# Designing a nanobody against a Rieske domain-containing protein

The target is a Rieske domain-containing protein from Nitrososphaerota.

Target sequence: MKTSLKENDVKEGKLVKVGIDKKSIVLTRVTGKLYAMDSVCSHKGGPLEQGKLEGYNLICPWHGGHFDIRNAKASPSTHWVTDLHSYPVSVDSADGKISVDTG

Starting nanobody, numbered sequentially along the chain: QVQLVETGGGLVQAGGSLRLSCAASGRTSSINTMAWFRQAPGTEREFVALITIFGNTDYADSVKGRFVISRDNDKNMAYLQMNSLKSEDTAIYYCGAAGPGWLDVGGVEEFYAYWGQGTQVTVSS

In silico complex, binder last:
């Protein structure tokens, strides 16, 4: 699904929330590459876009669940969360808009 | 708290033009995406156009090339220029704004937290 955002609208290390195909998705840039995963924490629905990003480690602001932004896998050290879904991200060459493949 | 007020609706002949305005007030710093939706009697509310805080736009296929959305971030205004109007454009037009924390929600009605009361556009043949 194509967003209304251009590639440069998502800044390095900035967590932003987008709605795509009724999914709530967090989008960010780490070392120049865009990543997308579910924005709703698997524990109690915490807003992952309001959390902390340390390298590839996304930390939920409510109860500290850890997720790898690259694949949305929950860290074994935060056993109260379960894996979420990650989504491929691309940039449309025609208009420079970000696309997120939600299946 | 954000309030949205639409103006500019009215009766217009087919082929004519109309410009809608949406004024936002209240805690407007939380507004990123603004959009226009419309609803004709007996139909679901449908997406028309959106504009992000960055000025990026998207349109429903049915209005592409005829409608132009714009915004003035300093005045907290969004505008919809409607050209080459057709009878099927007759509807109540609603201004919507995405809730806090959303940078882009597309044309997905459920993600818009704030709505105006609507303004009627009637296109006569």
């Amino acid at each position: 699904m194509k967003t209304s955002l251009k590639e440069n609208d998502v800044k390095e290390g900035k967590l932003v929330k987008v709605g795509i195909d009724k999914k709530s998705i967090v989008l960010t840039r780490v070392t120049g590459k865009l990543y997308a995963m579910d924005s709703v924490c698997s524990h109690k629905g915490g807003p992952l876009e309001q959390g902390k990003l340390e390298g590839y480690n996304l930390i939920c602001p409510w109860h500290g669940g850890h997720f790898d932004i690259r694949n949305a896998k929950a860290s074994p050290s935060t056993h109260w969360v379960t894996d979420l879904h990650s989504y491929p991200v691309s940039v449309d060459s025609a208009d420079g808009k970000i696309s997120v493949d939600t299946g | 708290q954000v309030q949205l007020v639409e103006t500019g609706g009215g009766l217009v002949q087919a082929g004519g033009s109309l410009r809608l305005s949406c004024a936002a007030s209240g805690r407007t710093s939380s507004i990123n995406t603004m959009a226009w939706f419309r609803q004709a009697p007996g139909t679901e509310r449908e997406f028309v156009a959106l504009i992000t805080i960055f000025g990026n736009t998207d349109y429903a296929d049915s209005v592409k090339g005829r409608f132009v959305i714009s915004r003035d971030n300093d005045k907290n205004m969004a505008y919809l220029q409607m050209n080459s109007l057709k009878s099927e454009d007759t509807a109540i037009y609603y201004c919507g704004a995405a809730g806090p924390g959303w940078l882009d929600v597309g044309g997905v009605e459920e993600f818009y937290a704030y709505w105006g009361q609507g303004t009627q556009v009637t296109v006569s043949s």

Every structure here is computed, and every effect comes from comparing predicted interfaces rather than from measurement.

1. What happens when the starting nanobody takes Leu50Lys in CDR2 and Phe111Leu in CDR3? The pair is predicted to impair binding, so the starting design remains the incumbent, the best so far. There, Leu50 only grazes target Ser4, while the Phe111 ring rests against target Gly19 and Lys22. The mutant cannot be placed reliably on the target, and either the added charge or the lost ring could be responsible.

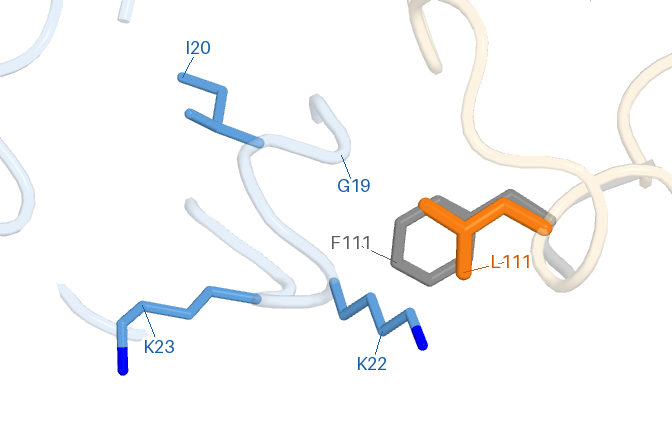
Phe111Leu beside target Gly19, Ile20, Lys22 and Lys23, with the old side chain gray, the new one orange and target residues blue. Each close-up shows one of several predicted models, with close polar atoms joined by dashes; a bond that most other predictions lack is treated as absent in the text.

2. How does Phe54Gly in CDR2 fare? Its predicted effect is negative. Phe54 lies against target Leu5 and Asp9, and glycine has no side chain to cover that surface. Lost packing or a looser loop could explain the result, although the mutant's position is uncertain.

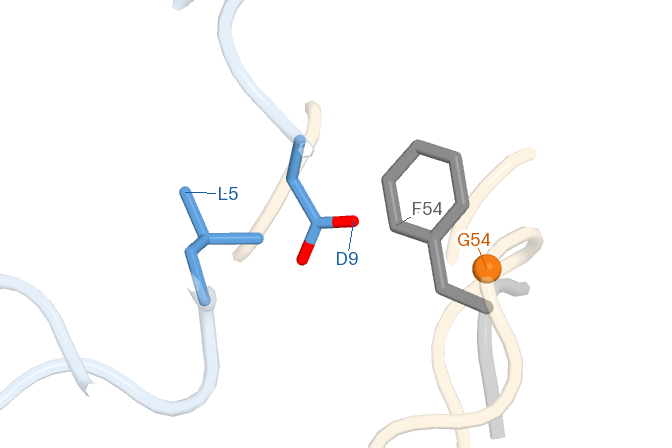
Phe54Gly with target Leu5 and Asp9.

3. What do Thr57Val in CDR2 and Asp104Asn in CDR3 do together? They are predicted to impair binding. In the incumbent, the Thr57 backbone hydrogen-bonds to target Lys97. Asp104 touches target Ser4 and Leu5, bonds to the Ser4 backbone, and pairs its own backbone with that of target Gly19. No dependable model shows which of these contacts survive.

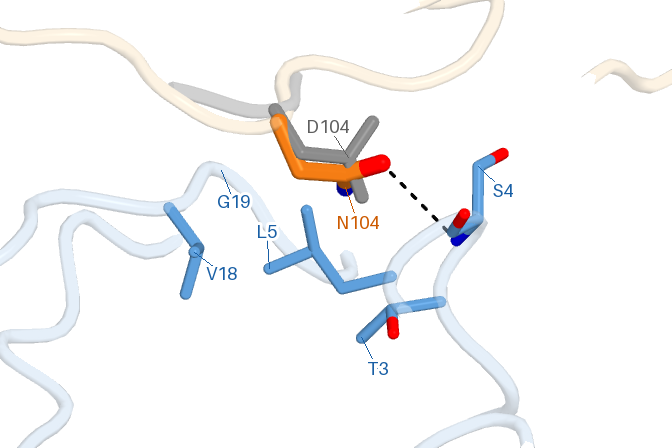
Asp104Asn among target Thr3, Ser4, Leu5, Val18 and Gly19.

4. Does Ser29Ala in CDR1 make a difference? Predicted binding is essentially unchanged, and the incumbent stays. Ser29 has no consistent contact with the target, which fits a neutral result, though the mutant's placement is unsure.

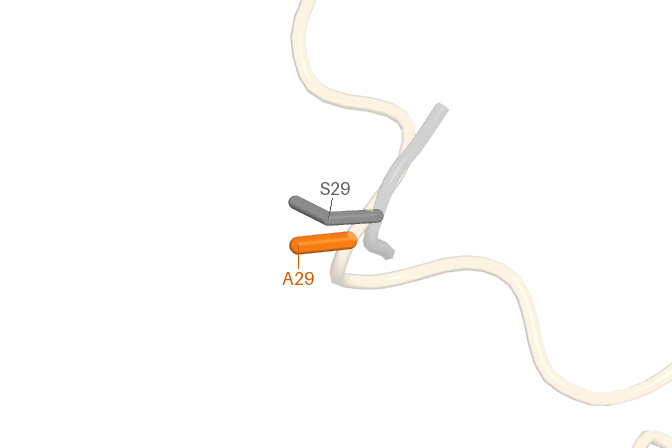
Ser29Ala, with no target residue near enough to draw.

5. What follows from Asp104Ala in CDR3? It is predicted to improve binding greatly, and this design becomes the incumbent. Alanine gives up the aspartate's contacts with target Ser4 but keeps the packing on target Leu5 and the backbone bond to target Gly19. Binder Gly106 gains its own backbone bond to Gly19. A small, neutral side chain may let the loop settle more comfortably along the target strand than aspartate does.

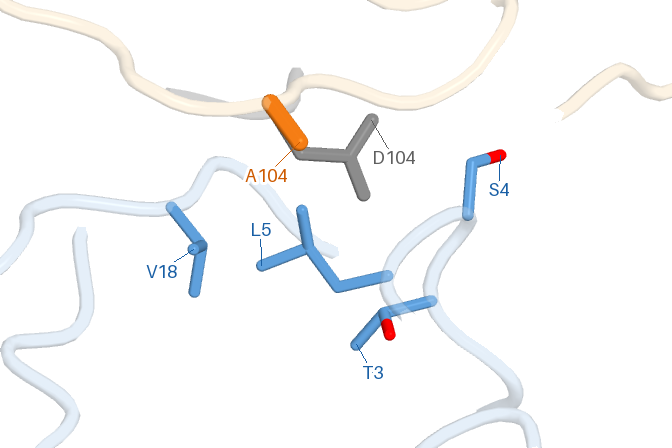
Asp104Ala beside target Thr3, Ser4, Leu5 and Val18.

6. How does CDR3 respond to Ala104Glu with Val108Asp? The predicted effect is negative, and neither mutation is kept. Glu104 retains alanine's contacts, reaches target Thr3 and adds hydrogen bonds to target Ser4 and Leu5. Asp108 touches target Lys22 as valine does and also bonds to its backbone. However, binder Thr52 leaves target Ser4 and binder Asn56 leaves target Lys6, so the gains in CDR3 may come at the expense of CDR2.

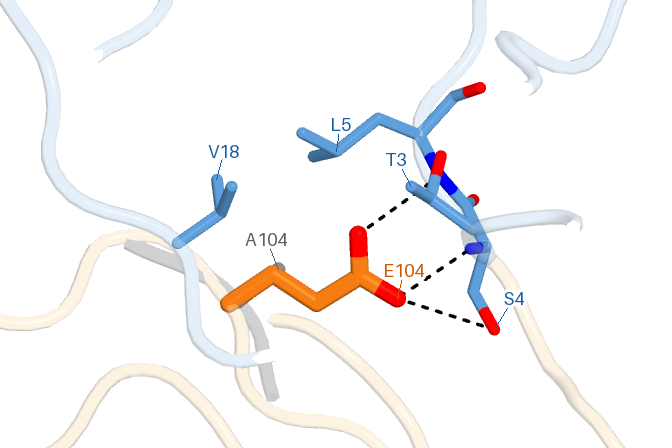
Ala104Glu near target Thr3, Ser4, Leu5 and Val18.

7. What about Ala104Ile and Val108Asn at the same positions? This design is predicted to impair binding severely. In the incumbent, Ala104 sits against target Leu5 and Val108 against target Lys22, but the mutant has no trustworthy docked structure. Isoleucine branches close to the backbone and might disturb the pairing with target Gly19, though its effect cannot be separated from that of Asn108.

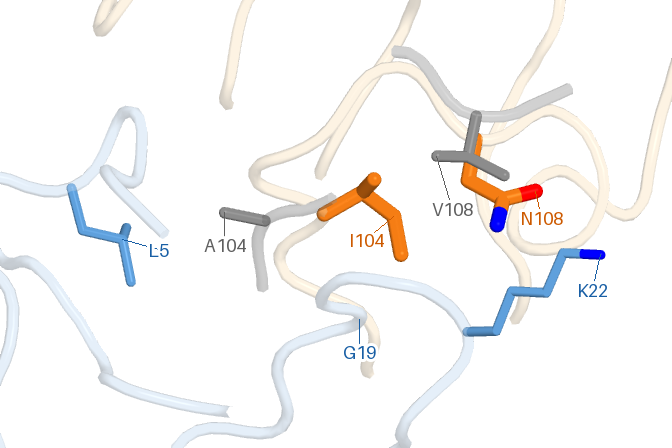
Ala104Ile and Val108Asn with target Leu5, Gly19 and Lys22.

8. What comes of pairing Ala98Pro with Val108Asp, both in CDR3? The predicted effect is positive, and both pass into the new incumbent. Position 98 makes no lasting target contact as either residue. Asp108 trades valine's packing on target Lys22 for a light touch on Asp21 and Lys22, while binder Glu110 gains packing against that lysine. Proline may stiffen the loop's base, and an acid may suit the nearby positive charge, but neither mutation is tested alone.

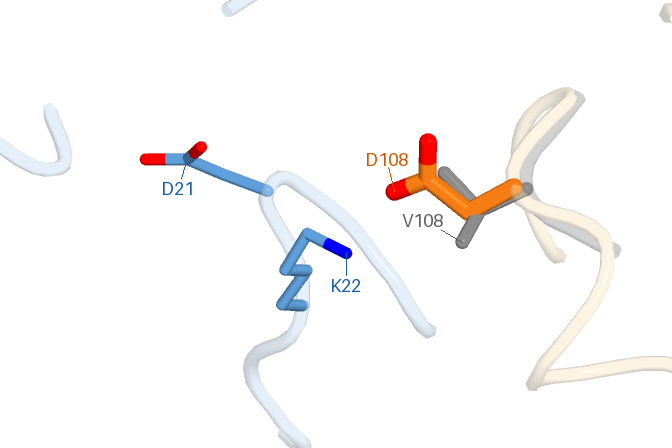
Val108Asp beside target Asp21 and Lys22.

9. How do the CDR3 mutations Leu103Gly and Asp108Thr compare with the incumbent? Their predicted effect is strongly negative. Gly103 keeps the backbone bond to target Lys17 but loses leucine's packing on target Leu5 and Val16, and Thr108 merely brushes target Lys22. Binder Phe54 and Glu110 also stop packing on Leu5 and Lys22, respectively. Lost hydrophobic contact is a plausible cause, and a new backbone bond from binder Ala104 to Lys17 does not compensate.

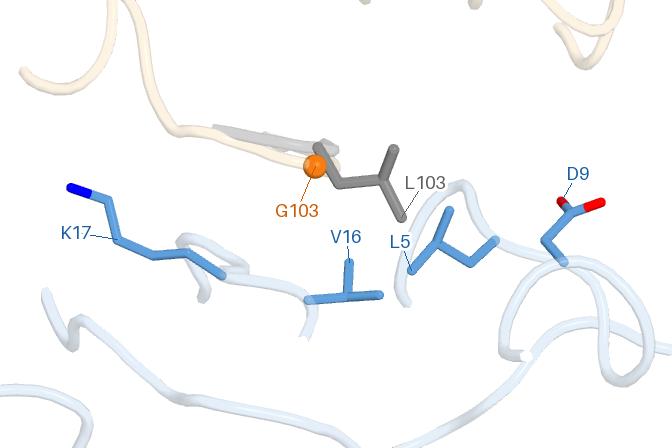
Leu103Gly with target Leu5, Asp9, Val16 and Lys17.

10. What does Ala104Glu do on its own? It is predicted to impair binding, so alanine stays. Glutamate gains hydrogen bonds to target Ser4 but gives up the packing on target Leu5. Binder Thr52 and Asn56 lose their packing on target Ser4 and Lys6, respectively, and binder Gly106 loses its bond to target Gly19. With these neighbors, accommodating the longer side chain seems to cost more than it returns.

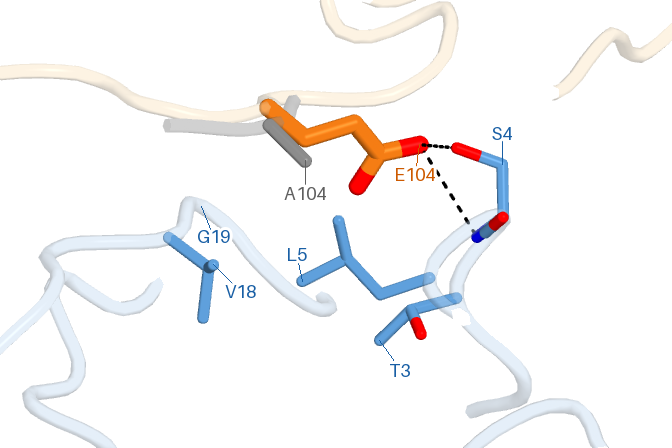
Ala104Glu among target Thr3, Ser4, Leu5, Val18 and Gly19.

11. What is the effect of Asn56Tyr in CDR2? It is predicted to impair binding sharply. Asn56 hydrogen-bonds to target Asp9 and the backbone of target Ser4, and rests against target Lys6. A bulky ring probably cannot reproduce this compact polar arrangement, though the mutant is modelled too uncertainly to tell.

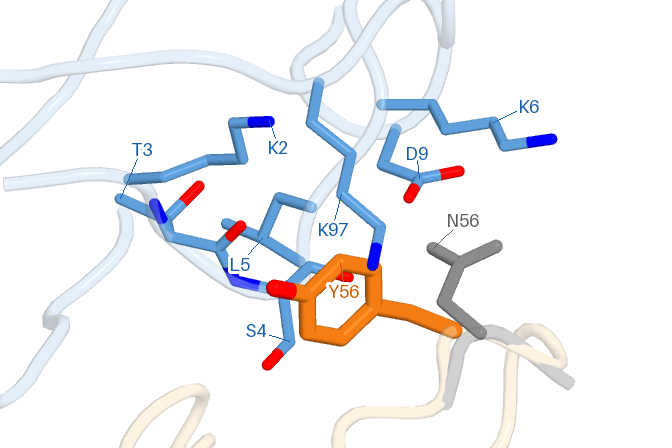
Asn56Tyr, laid onto the earlier design's pose, with target residues including Ser4, Lys6, Asp9 and Lys97.

12. How does Thr52Asn, also in CDR2, turn out? The mutation is predicted to improve binding and is carried forward. Where threonine simply leans on target Ser4, asparagine hydrogen-bonds to both its side chain and its backbone. The amide appears to have the reach and polarity to suit this target loop.

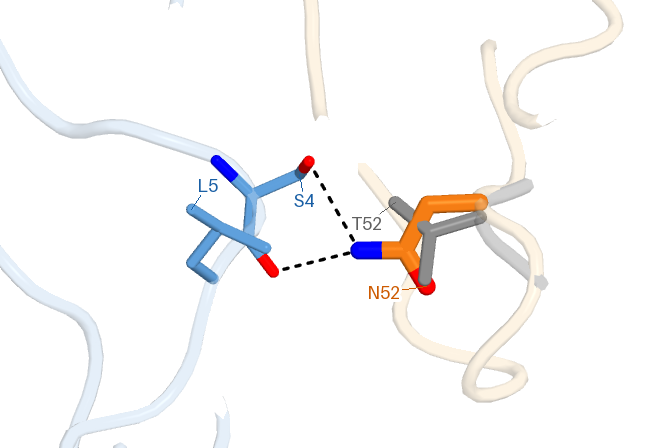
Thr52Asn beside target Ser4 and Leu5.

13. What if CDR2 takes both Asn52Phe and Asn56Trp? The predicted effect is large and negative. Phe52 lies against target Ser4 and Leu5, and Trp56 against target Ser4 and Lys97, but the asparagines' hydrogen bonds to Ser4 and Asp9 disappear. Binder Phe54 also parts from Leu5, and binder Thr57 loses its bond to Lys97. Aromatic bulk seems a poor substitute for polar contacts here.

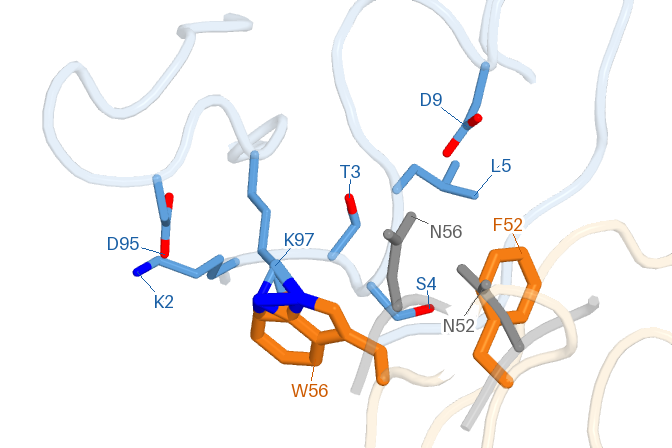
Asn52Phe and Asn56Trp with target residues including Ser4, Leu5, Asp9 and Lys97.

14. Where do Asn52Asp in CDR2 and Phe111Leu in CDR3 lead? Together they are predicted to impair binding greatly. Asp52 still bonds to target Ser4, though no longer to its backbone, and puts a negative charge near target Asp9. Phe111 spans target Gly19, Ile20, Lys22 and Lys23, whereas leucine reaches only Gly19. Binder Asn56 shifts its packing from target Lys6 to Ser4, and binder Gly106 loses its bond to Gly19. Charge repulsion and reduced packing may both contribute.

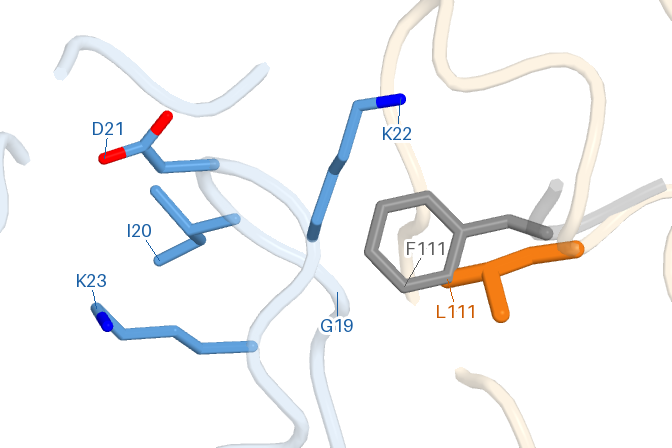
Phe111Leu alongside target Gly19 through Lys23.

15. What results from Thr33Ser in CDR1 together with Ala104Glu in CDR3? The combination is predicted to improve binding and becomes the incumbent. Glu104 exchanges alanine's packing on target Leu5 for target Ser4 and Val18, hydrogen-bonds to Ser4 and keeps the backbone bond to target Gly19. Binder Val105 now touches Gly19, and binder Asn56 packs on Ser4 instead of target Lys6. Binder Asn52 and Gly106 lose their bonds to the target backbone. Residue 33 has no stable target contact before or after, so the contacts do not fully explain why glutamate fares differently than in design 10. Ser33, the inherited Asn52 or both may matter.

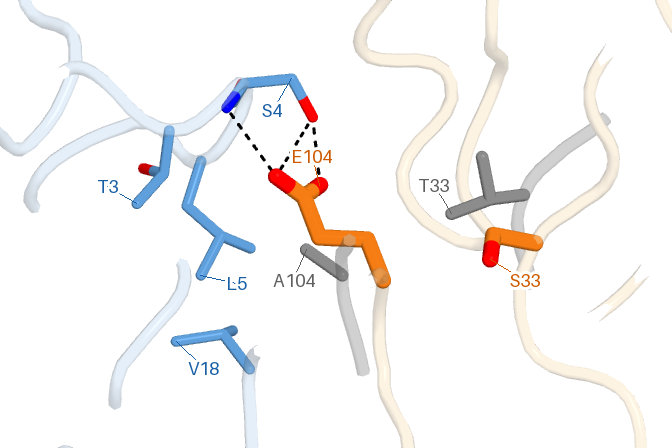
Ala104Glu and Thr33Ser with target Thr3, Ser4, Leu5 and Val18.

16. How does Phe111Ile in CDR3 perform? Its predicted effect is strongly negative. The phenylalanine covers target Gly19, Lys22 and Lys23, while isoleucine holds no consistent contact. Hydrophobicity alone appears insufficient: a broad, flat ring probably fits better over the glycine and the lysines' carbon chains.

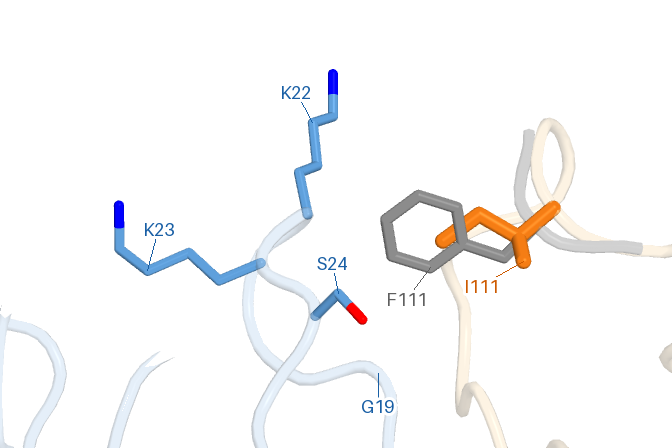
Phe111Ile near target Gly19, Lys22, Lys23 and Ser24.

17. What does shortening a CDR3 side chain through Glu104Asp do? It is predicted to impair binding, and glutamate stays. Aspartate keeps a hydrogen bond to target Ser4 and the backbone pairing with target Gly19, but loses the bond to the Ser4 backbone and the packing on target Ser4 and Val18. Since the charge is the same, reach is the likely difference.

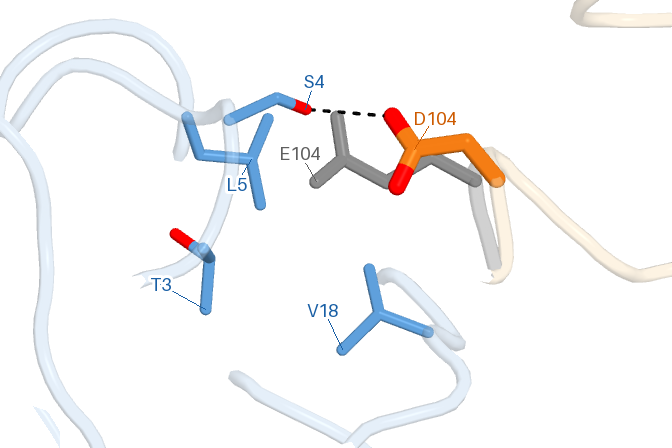
Glu104Asp beside target Thr3, Ser4, Leu5 and Val18.

The best overall is design 15, which differs from the start by Thr33Ser, Thr52Asn, Ala98Pro, Asp104Glu and Val108Asp. Its interface is modelled with confidence, and it is predicted to bind far better than the starting nanobody.

Final sequence: QVQLVETGGGLVQAGGSLRLSCAASGRTSSINSMAWFRQAPGTEREFVALINIFGNTDYADSVKGRFVISRDNDKNMAYLQMNSLKSEDTAIYYCGAPGPGWLEVGGDEEFYAYWGQGTQVTVSS

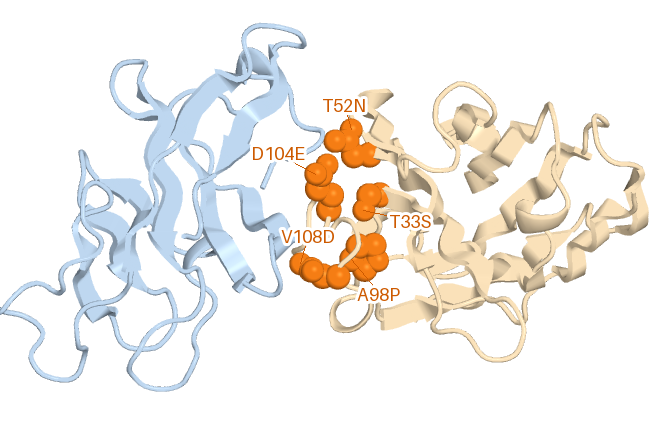
The whole final complex, with the target pale blue, the binder pale orange and side chains that differ from the start as orange spheres.

Against this target, the predictions favor a CDR3 whose backbone pairs with the target strand at Lys17 and Gly19. Binder Trp102 lies along that strand, Leu103 supplies hydrophobic packing on target Leu5, Val16 and Val18, and aromatic Phe111 covers target Gly19, Lys22 and Lys23. Acidic residues suit the neighboring target loop, where binder Asp108 bonds to the backbone from Ile20 to Lys22 and binder Glu110 forms a salt bridge with Lys22. Position 104 depends on its surroundings: alanine and glutamate each outperform aspartate, but glutamate comes out ahead of alanine only in the design that also carries Ser33 and Asn52.

In CDR2, the predictions favor small, neutral amides at 52 and 56 for hydrogen bonding around target Ser4 and Asp9, with the Phe54 ring against target Leu5. They disfavor bulky aromatics in place of those amides, glycine at 54 and an aliphatic side chain at 111. An acid at 52, glycine at 103 and isoleucine at 104 also look worth avoiding, though each is seen only alongside another mutation.